Client: The residue that catches my eye is a valine in a helix of the target, whose backbone hydrogen-bonds directly to the backbone of an antibody loop. The target is a SAVED domain-containing protein from Alphaproteobacteria, and the binder is an Fv.

Target sequence: MNFKIGEYTGPKDVPVALKLALSATVDDQRIHSVLGNNAAIWSITAEDPHNDIMRRQEDLAIYKTHLRRLFDRIKAHHGEDATINVFPVLPASAAVETGRSRMPKADLPLVIYDQKPGKGFEPTIKIMD

Starting Fv: VH: EVQLVQSGAEVKKPGESLKISCKGSGYTFTDHAVHWVRQAPGQRLEWMGSIIVESGATAYNQKFKDRFVFSLDTSVSTAYLQISSLKAEDTAVYYCARGPVIYADYWGQGTTVTVSS VL: DIQMTQSPSSVSASVGDRVTITCSASQGISDYLNWYQQKPGKAPKLLIYHRRMLHSGVPSRFSGSGSGTDFTLTISSLQPEDFATYYCQYNFNRLGTFGGGTKLEIK

Predicted starting complex, target first:
């Protein structure tokens, strides 16, 4: 399974999004309707998104490696005061790993958005220090 | 230029219903949320909730869950606030505003609602 | 629920003065703090979003700062058009709580 990493290089003092689109694609405008048009969008996406993606233990390990790297790069770019707004379209195994991979004292706070059947993202979980 | 135009002032009696309209122009209506905010005379602004236009997803302030309903007609770029079983304490100016979920960057002119016997 | 407390409730100042208005949250709210200006009989106008981001068209004399529970709006050199009521707002996770407002009056 191949992951595609999107890194942001623009202004630092903006709302920060992390798009995790593995089971399906996510239109960036749906993130902008939540965070505004100036939001930074970092991403992990799959080359071939589908509902059965991420069934292998090897894929989870590779996903975790990319996720750890992005948490570090987002903090390095946006600074310690930022909050990461996470927009996941993930199988359950990857969703659990996303929450478990955060190091509370070292990583930025996370806000996890839930995509309801049929459409939009709503904030559902706030993960702070 | 972004504009939100609200329906006119309402004078109502307790127990009646009303529906405030909020028509957006100068932007892509489906790219934003609509917020509803009320302000009773001499009081602070009070966030009532929001609706994401693209999905119809709503978030209500817990205080406003029972008698207040947000709706949309995207064919005419219009959001609605319906208030049922009006009470005297519903007397206020009601604002619609657009923006992303986390802030409201453009506001309607407000709709004054007076509820009295 | 999160409570937002503004202080002072009112302030008198002269044109050219530096004015600060504070907003305190009952618990940490990070960067979801907005500032609005409202003149009598008018709708609010967005000044600052995401703690310190200046909305398009807002003069640079306005600035936001703070973190955690304590936030500040600063007007570096007060102009006649700045006399208004100012509201902070936390807006996140199905909450949109406004502060009580700070009325800025001419001295």
């Amino acid at each position: 399974m191949n992951f595609k990493i999107g890194e942001y290089t623009g202004p630092k003092d903006v709302p920060v999004a992390l798009k995790l689109a593995l089971s399906a694609t996510v239109d960036d405008q749906r993130i902008h309707s939540v965070l505004g048009n100036n939001a930074a969008i970092w991403s992990i996406t799959a080359e071939d998104p589908h509902n059965d993606i991420m069934r292998r233990q090897e894929d989870l390990a590779i996903y975790k490696t990319h996720l750890r790297r992005l948490f570090d790069r987002i903090k390095a770019h946006h600074g310690e005061d930022a909050t990461i707004n996470v927009f996941p379209v993930l199988p359950a195994s990857a969703a659990v790993e996303t929450g478990r991979s955060r190091m509370p004292k070292a990583d930025l706070p996370l806000v996890i958005y839930d995509q309801k059947p049929g459409k939009g993202f709503e904030p559902t979980i706030k993960i702070m220090d | 230029e972004v504009q939100l135009v609200q329906s006119g002032a309402e004078v109502k009696k307790p127990g009646e219903s009303l529906k405030i309209s909020c028509k957006g122009s100068g932007y892509t209506f489906t790219d934003h949320a609509v917020h509803w905010v009320r302000q009773a005379p001499g009081q602070r602004l009070e966030w009532m909730g929001s609706i994401i236009v693209e999905s119809g997803a709503t978030a209500y302030n817990q205080k406003f869950k029972d008698r207040f309903v947000f709706s949309l007609d995207t064919s005419v770029s219009t959001a609605y606030l319906q208030i049922s079983s009006l009470k005297a304490e519903d007397t206020a100016v009601y604002y619609c505003a657009r923006g992303p979920v986390i802030y409201a960057d453009y506001w309607g002119q407000g709709t004054t609602v007076t509820v009295s016997s | 629920d999160i409570q937002m407390t503004q202080s002072p409730s009112s302030v008198s100042a002269s044109v050219g003065d530096r004015v600060t208005i504070t907003c305190s949250a009952s618990q940490g709210i990070s960067d979801y703090l907005n500032w609005y200006q409202q003149k009598p009989g008018k709708a609010p106008k967005l000044l600052i979003y995401h703690r310190r981001m200046l909305h398009s068209g807002v003069p640079s004399r306005f600035s936001g700062s703070g973190s955690g529970t304590d936030f500040t709006l600063t007007i570096s050199s007060l102009q006649p058009e700045d006399f208004a009521t100012y509201y902070c707002q936390y807006n996140f996770n199905r909450l949109g709580t406004f502060g009580g407002g700070t009325k800025l009056e001419i001295k």

Consultant: That is Val34, held by CDR-H3. I number each chain sequentially and mark binder residues VH or VL; unmarked residues are the target's. All structures and binding effects here are computed estimates, untested by experiment.

Client: The first step combines VH Ile102 to Gly with VL Tyr32 to Ile. The isoleucine rests against Pro15 and Leu35 and makes a backbone bond to Val34, while the tyrosine hydrogen-bonds to Asn85. How does affinity respond?

Consultant: Predicted affinity falls sharply, and no reliable binding pose emerges. Removing both a hydrophobic side chain and a hydrogen-bonding group is probably too much, though their shares cannot be separated. The starting design remains the current lead.

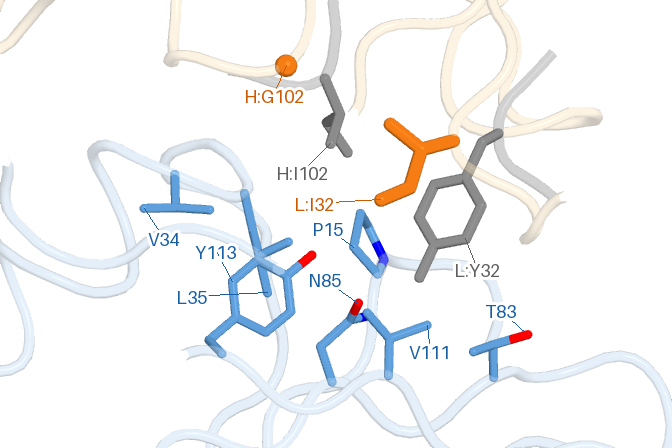
VH Ile102 to Gly and VL Tyr32 to Ile near Pro15, Val34, Leu35 and Asn85, with old side chains gray, new ones orange and target residues blue. Throughout, dashed lines are the polar contacts of just the one model drawn; the text follows the consensus of the predictions, so the two can differ.

Client: VL Tyr49, in the framework, hydrogen-bonds to Asn38. What happens to binding with VL Tyr49 to Arg?

Consultant: It is predicted to go down. Arginine keeps that bond, and VL His50 and VL Met53 even gain contacts with Val14 and Asn38, respectively. The contacts don't explain the loss, though the aromatic ring may matter.

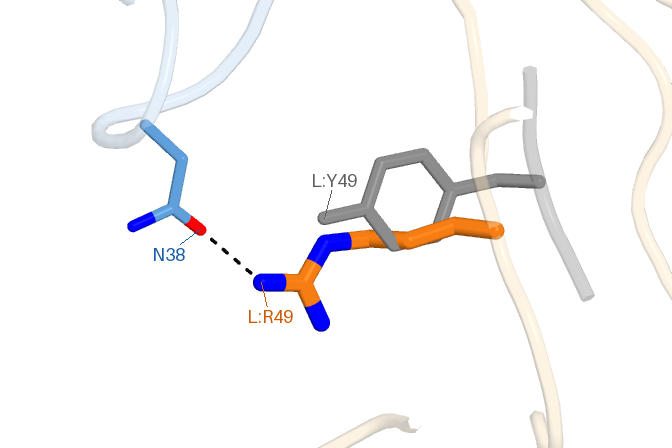
VL Tyr49 to Arg beside Asn38.

Client: VH Thr58, in CDR-H2, has no consistent target contact. Is VH Thr58 to Ile an upgrade or a downgrade?

Consultant: Neither; it is a predicted sideways move. Isoleucine also stays clear of the target, which likely explains the indifference. The current lead stands.

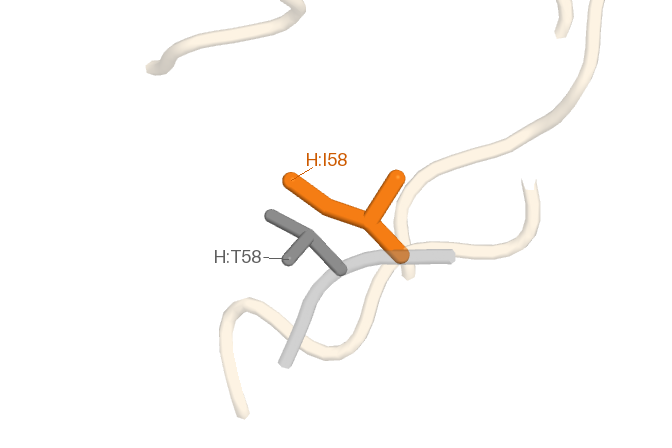
VH Thr58 to Ile, with no target residue close enough to draw.

Client: Evaluate VH Pro100 to Val with VL Tyr32 to His. The proline lies against Val34, Leu35 and Gly36, and the tyrosine bonds to Asn85.

Consultant: Modelled affinity decreases. Valine sits against Ser33 and Val34 instead, and histidine only grazes Asn85. VL Met53 gains contact with Val14, but VH Asp31 loses its backbone hydrogen bond with Gln29. Either a less rigid CDR-H3 or the shorter reach toward Asn85 could be responsible.

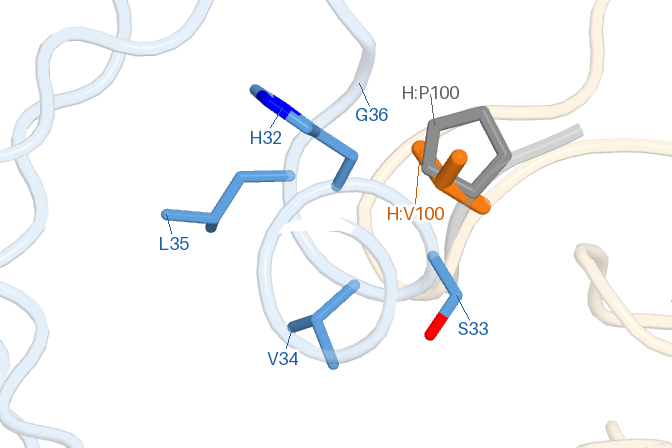
VH Pro100 to Val beside the stretch from His32 to Gly36.

Client: What happens with VH Pro100 to Asp plus VL Asp31 to Leu? The proline covers Val34 to Gly36, and the CDR-L1 aspartate just brushes Asp81.

Consultant: Binding is expected to drop steeply, with no dependable pose to inspect. A carboxylate against a largely nonpolar patch is plausibly costly, but the leucine may contribute too.

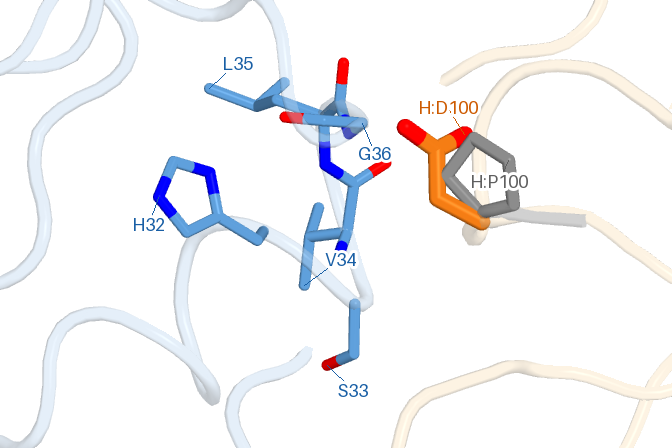
VH Pro100 to Asp, laid onto the earlier design's pose, beside His32 to Gly36.

Client: VL Met53, in CDR-L2, makes glancing contact with Asp13 and Val14. Is VL Met53 to Ala an upgrade or a downgrade?

Consultant: A predicted upgrade, and it becomes the current lead. Alanine only skims Asp13, so no new contact explains the gain. Perhaps a long, flexible side chain costs more than it contributes beside this target loop.

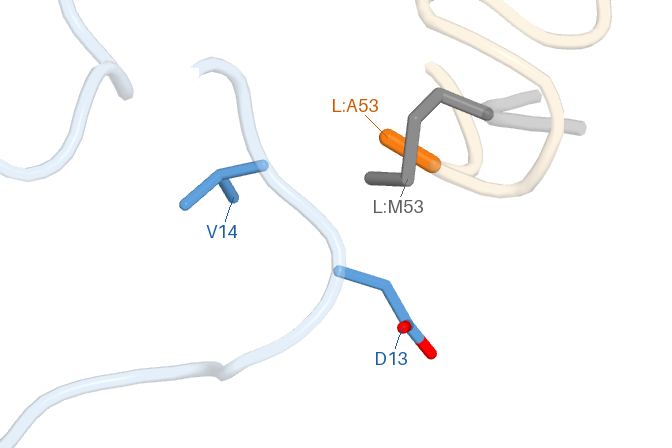
VL Met53 to Ala near Asp13 and Val14.

Client: Evaluate VH Ala57 to Lys with VH Ile102 to Met. The alanine is marginally in touch with Lys119 and Glu122; the isoleucine meets Pro15, Leu35 and the Val34 backbone.

Consultant: There is no discernible effect on predicted affinity, so neither is kept. Lysine forms a salt bridge with Glu122, while methionine keeps the backbone bond but shifts its packing to Val34 and Tyr113. VL Tyr32 picks up Val111, VL Arg52 reaches the His78 backbone, and the VH Asp31 bond to Gln29 goes. Gains and losses may cancel.

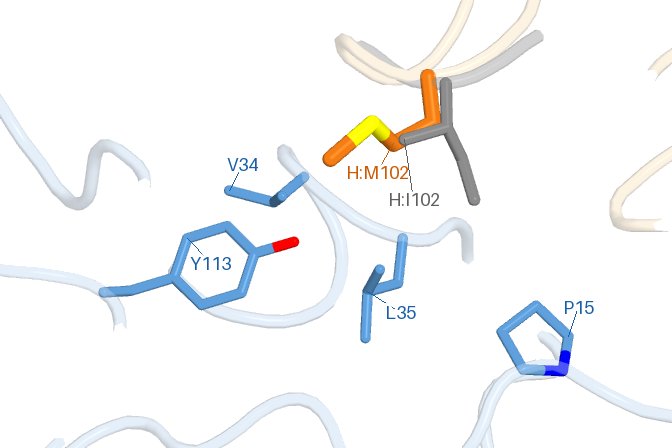
VH Ile102 to Met among Pro15, Val34, Leu35 and Tyr113.

Client: VH Asp31, in CDR-H1, leans on Gln29 and shares a backbone hydrogen bond with it. What does VH Asp31 to Asn do to binding?

Consultant: It likely stays put, and the current lead is unchanged. The similarly shaped asparagine preserves both interactions, suggesting that the charge matters little.

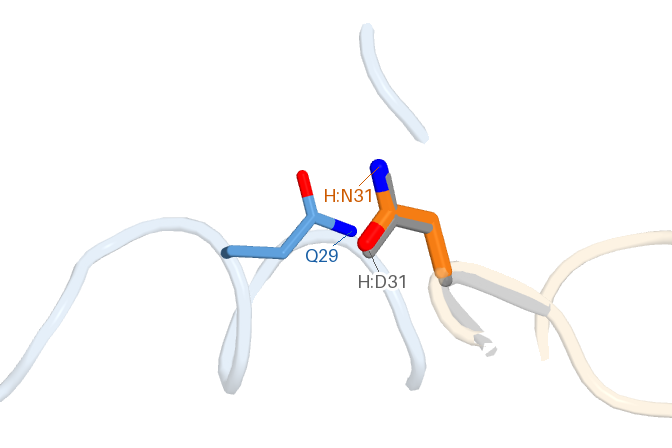
VH Asp31 to Asn beside Gln29.

Client: VL Tyr49 touches Pro15 and bonds to Asn38, and VL Arg94 in CDR-L3 salt-bridges Glu122. Is VL Tyr49 to Glu with VL Arg94 to Tyr an upgrade or a downgrade?

Consultant: A predicted downgrade. Glutamate loses Asn38 and hardly reaches Pro15. The new tyrosine rests against Glu122 and hydrogen-bonds to the Phe121 backbone, but offers no positive charge. The loss fits a preference for the ring at VL position 49, although either mutation could be the cause.

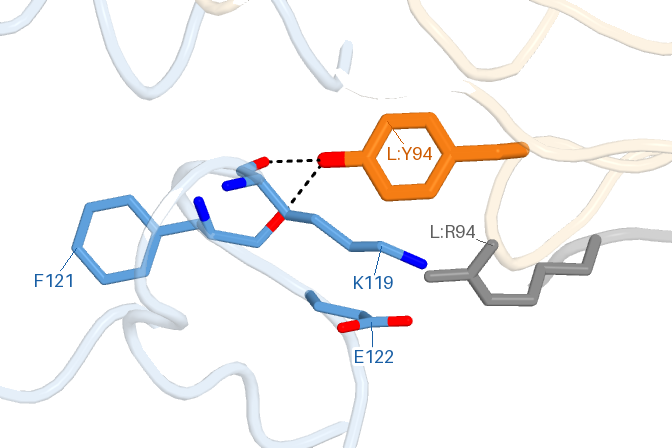
VL Arg94 to Tyr near Lys119, Phe121 and Glu122, with the old binder laid onto the new pose.

Client: Evaluate VH Ala57 to Arg alone, given the alanine's faint contact with Lys119 and Glu122.

Consultant: Computed affinity is about the same, so alanine stays. Arginine lies against both residues, bonds to the Lys119 backbone and salt-bridges Glu122. The cost of taking charged groups out of water and fixing a flexible side chain may offset those additions.

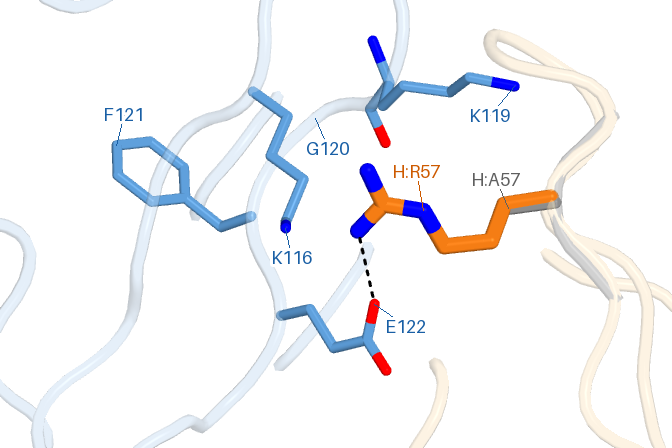
VH Ala57 to Arg near Lys116, Lys119 and Glu122.

Client: VL Arg94 has its salt bridge to Glu122. What happens to binding with VL Arg94 to Lys?

Consultant: It is expected to hold level, and arginine stays. Lysine makes no lasting target contact, so that particular bridge seems dispensable, at least while a long, positive side chain remains.

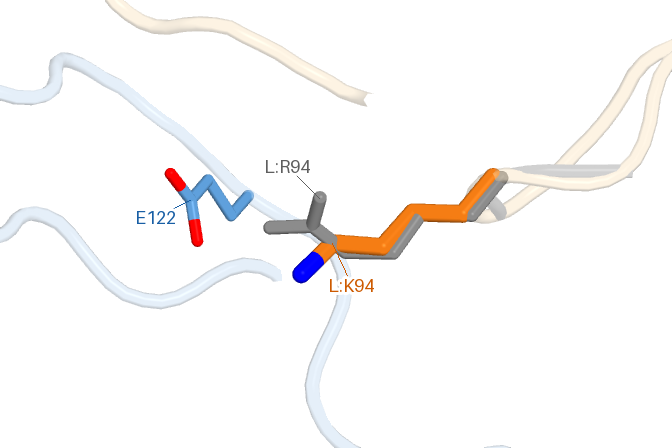
VL Arg94 to Lys near Glu122.

Client: VH Val101 rests against Val34 and pairs its backbone with Ser33 and Val34. VL Asn93 touches Pro123. Is VH Val101 to Met with VL Asn93 to Asp an upgrade or a downgrade?

Consultant: A predicted upgrade, and both join the current lead. Methionine retains the valine's interactions, while aspartate keeps Pro123 and adds a salt bridge to Lys126. VH Asp31 moves its backbone bond from Gln29 to Ser33, and VH Ile102 loses its bond to Val34. The new charge pair is a plausible reason, but neither mutation is tested alone.

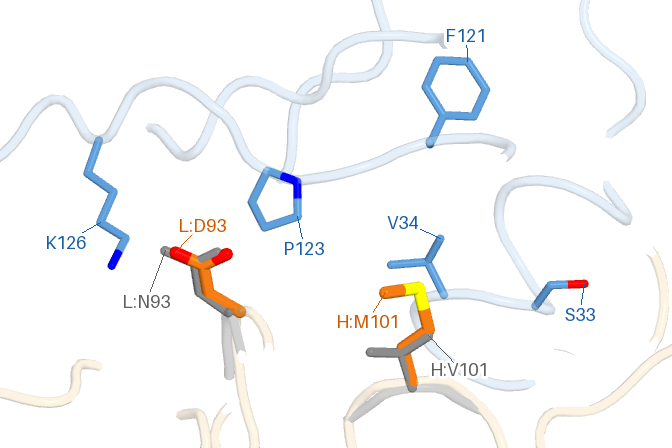
VH Val101 to Met and VL Asn93 to Asp, with Ser33, Val34, Phe121, Pro123 and Lys126.

Client: In this lead, VH Ala57 sits against Lys119. Evaluate VH Ala57 to Arg here.

Consultant: Predicted affinity shows no clear change, so it is not adopted. Arginine contacts Lys119 and salt-bridges Glu122, and VH Ile102 regains its Val34 bond, but VL Asp93 loses Lys126. It may simply be trading one charge pair for another.

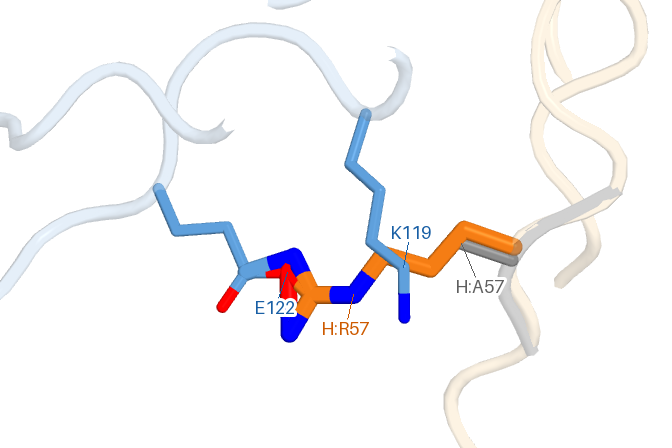
VH Ala57 to Arg beside Lys119 and Glu122.

Client: What happens to binding with VL Tyr32 to Pro, where the tyrosine hydrogen-bonds to Asn85?

Consultant: It likely goes down. Proline has no stable target contact, and the bridge from VL Asp93 to Lys126 disappears too. This single mutation suggests that tyrosine's reach to the Asn85 strand matters, consistent with the isoleucine and histidine variants, though proline may also distort CDR-L1.

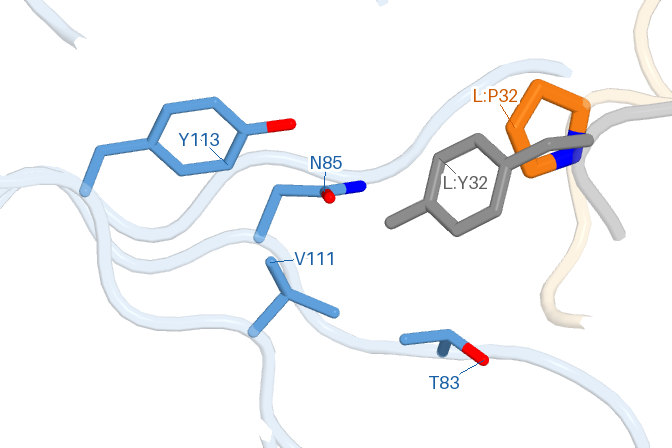
VL Tyr32 to Pro near Thr83, Asn85, Val111 and Tyr113.

Client: VL Arg94 now only grazes Glu122. Is VL Arg94 to Thr an upgrade or a downgrade?

Consultant: A large predicted downgrade. Threonine makes no consistent contact, VH Ser55 and VH Ala57 lose Lys119, and VL Asp93 loses Lys126. Since lysine is tolerated and the tyrosine variant fares worse, a long, positive side chain may help seat this whole edge, even without a firm salt bridge.

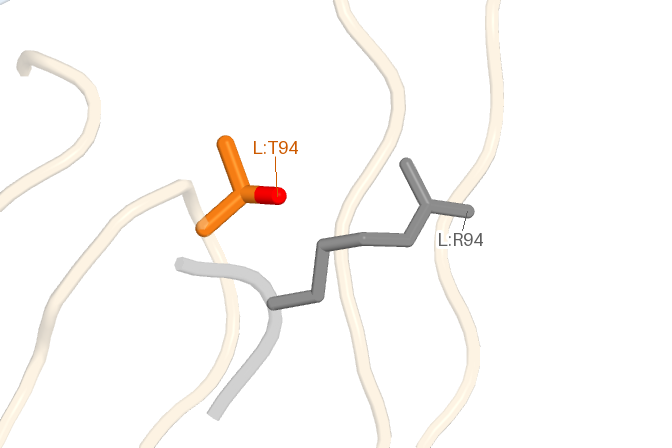
VL Arg94 to Thr, with the old binder laid onto the new pose and no target residue close enough to draw.

Client: Evaluate VH Glu54 to Val with VH Tyr103 to Arg. The glutamate has no regular target contact, and the tyrosine lightly touches Leu35, Gly36 and Asn37.

Consultant: Predicted affinity decreases greatly. Valine stays off the target, while arginine bonds to the Leu35 backbone. VH Asp31 switches back from Ser33 to Gln29 and VH Ile102 regains its Val34 bond, but VL Ser30 loses its hydrogen bond to Thr83 and VL Tyr49 loses Pro15. The Fv may be shifting at VL's expense, though neither mutation can be singled out.

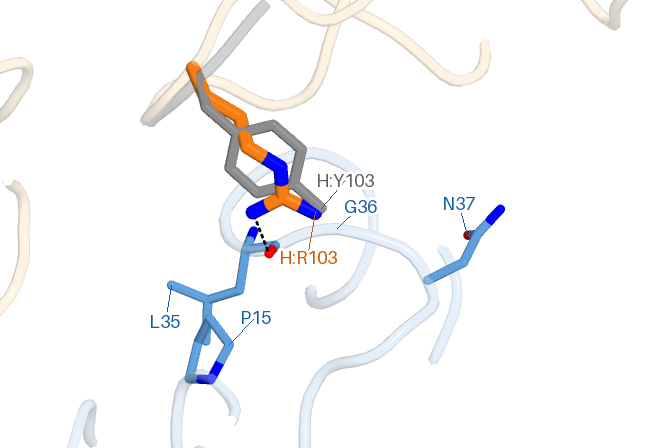
VH Tyr103 to Arg near Pro15, Leu35, Gly36 and Asn37.

Client: Which design comes out best overall?

Consultant: The one carrying VL Met53 to Ala, VH Val101 to Met and VL Asn93 to Asp. Its predicted binding is far better than the starting design's, and its interface is modelled with confidence.

Final Fv: VH: EVQLVQSGAEVKKPGESLKISCKGSGYTFTDHAVHWVRQAPGQRLEWMGSIIVESGATAYNQKFKDRFVFSLDTSVSTAYLQISSLKAEDTAVYYCARGPMIYADYWGQGTTVTVSS VL: DIQMTQSPSSVSASVGDRVTITCSASQGISDYLNWYQQKPGKAPKLLIYHRRALHSGVPSRFSGSGSGTDFTLTISSLQPEDFATYYCQYNFDRLGTFGGGTKLEIK

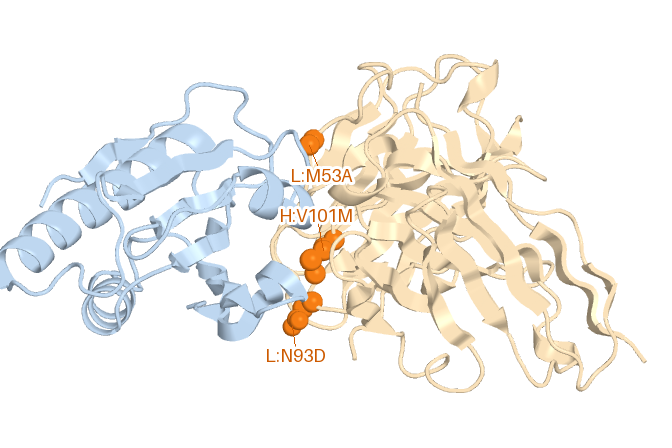
The whole final complex, with the target pale blue, the binder pale orange and side chains that differ from the start as orange spheres.

Client: What does this target want from a binder?

Consultant: The predictions favor a nonpolar CDR-H3 at the end of the helix: VH Pro100 against Leu35 and Gly36, VH Met101 pairing its backbone with Ser33 and Val34, and VH Ile102 against Pro15 and Leu35. They favor tyrosines at VL positions 32 and 49, reaching Asn85 and Asn38, and a small residue at VL position 53.

Around that core, the best model matches charges, with VL Arg52 meeting Asp13 and Asp81, and VL Asp93 meeting Lys126, while VL Phe92 covers Val111 and Pro123. VL position 94 appears to need arginine or lysine.

The predictions argue against replacing those tyrosines or putting a short, neutral residue at VL position 94. Changes to VH Pro100 or VH Tyr103, and glycine at VH position 102, also look risky, though each is seen only in combination. An extra salt bridge from VH position 57 to Glu122 brings no predicted gain.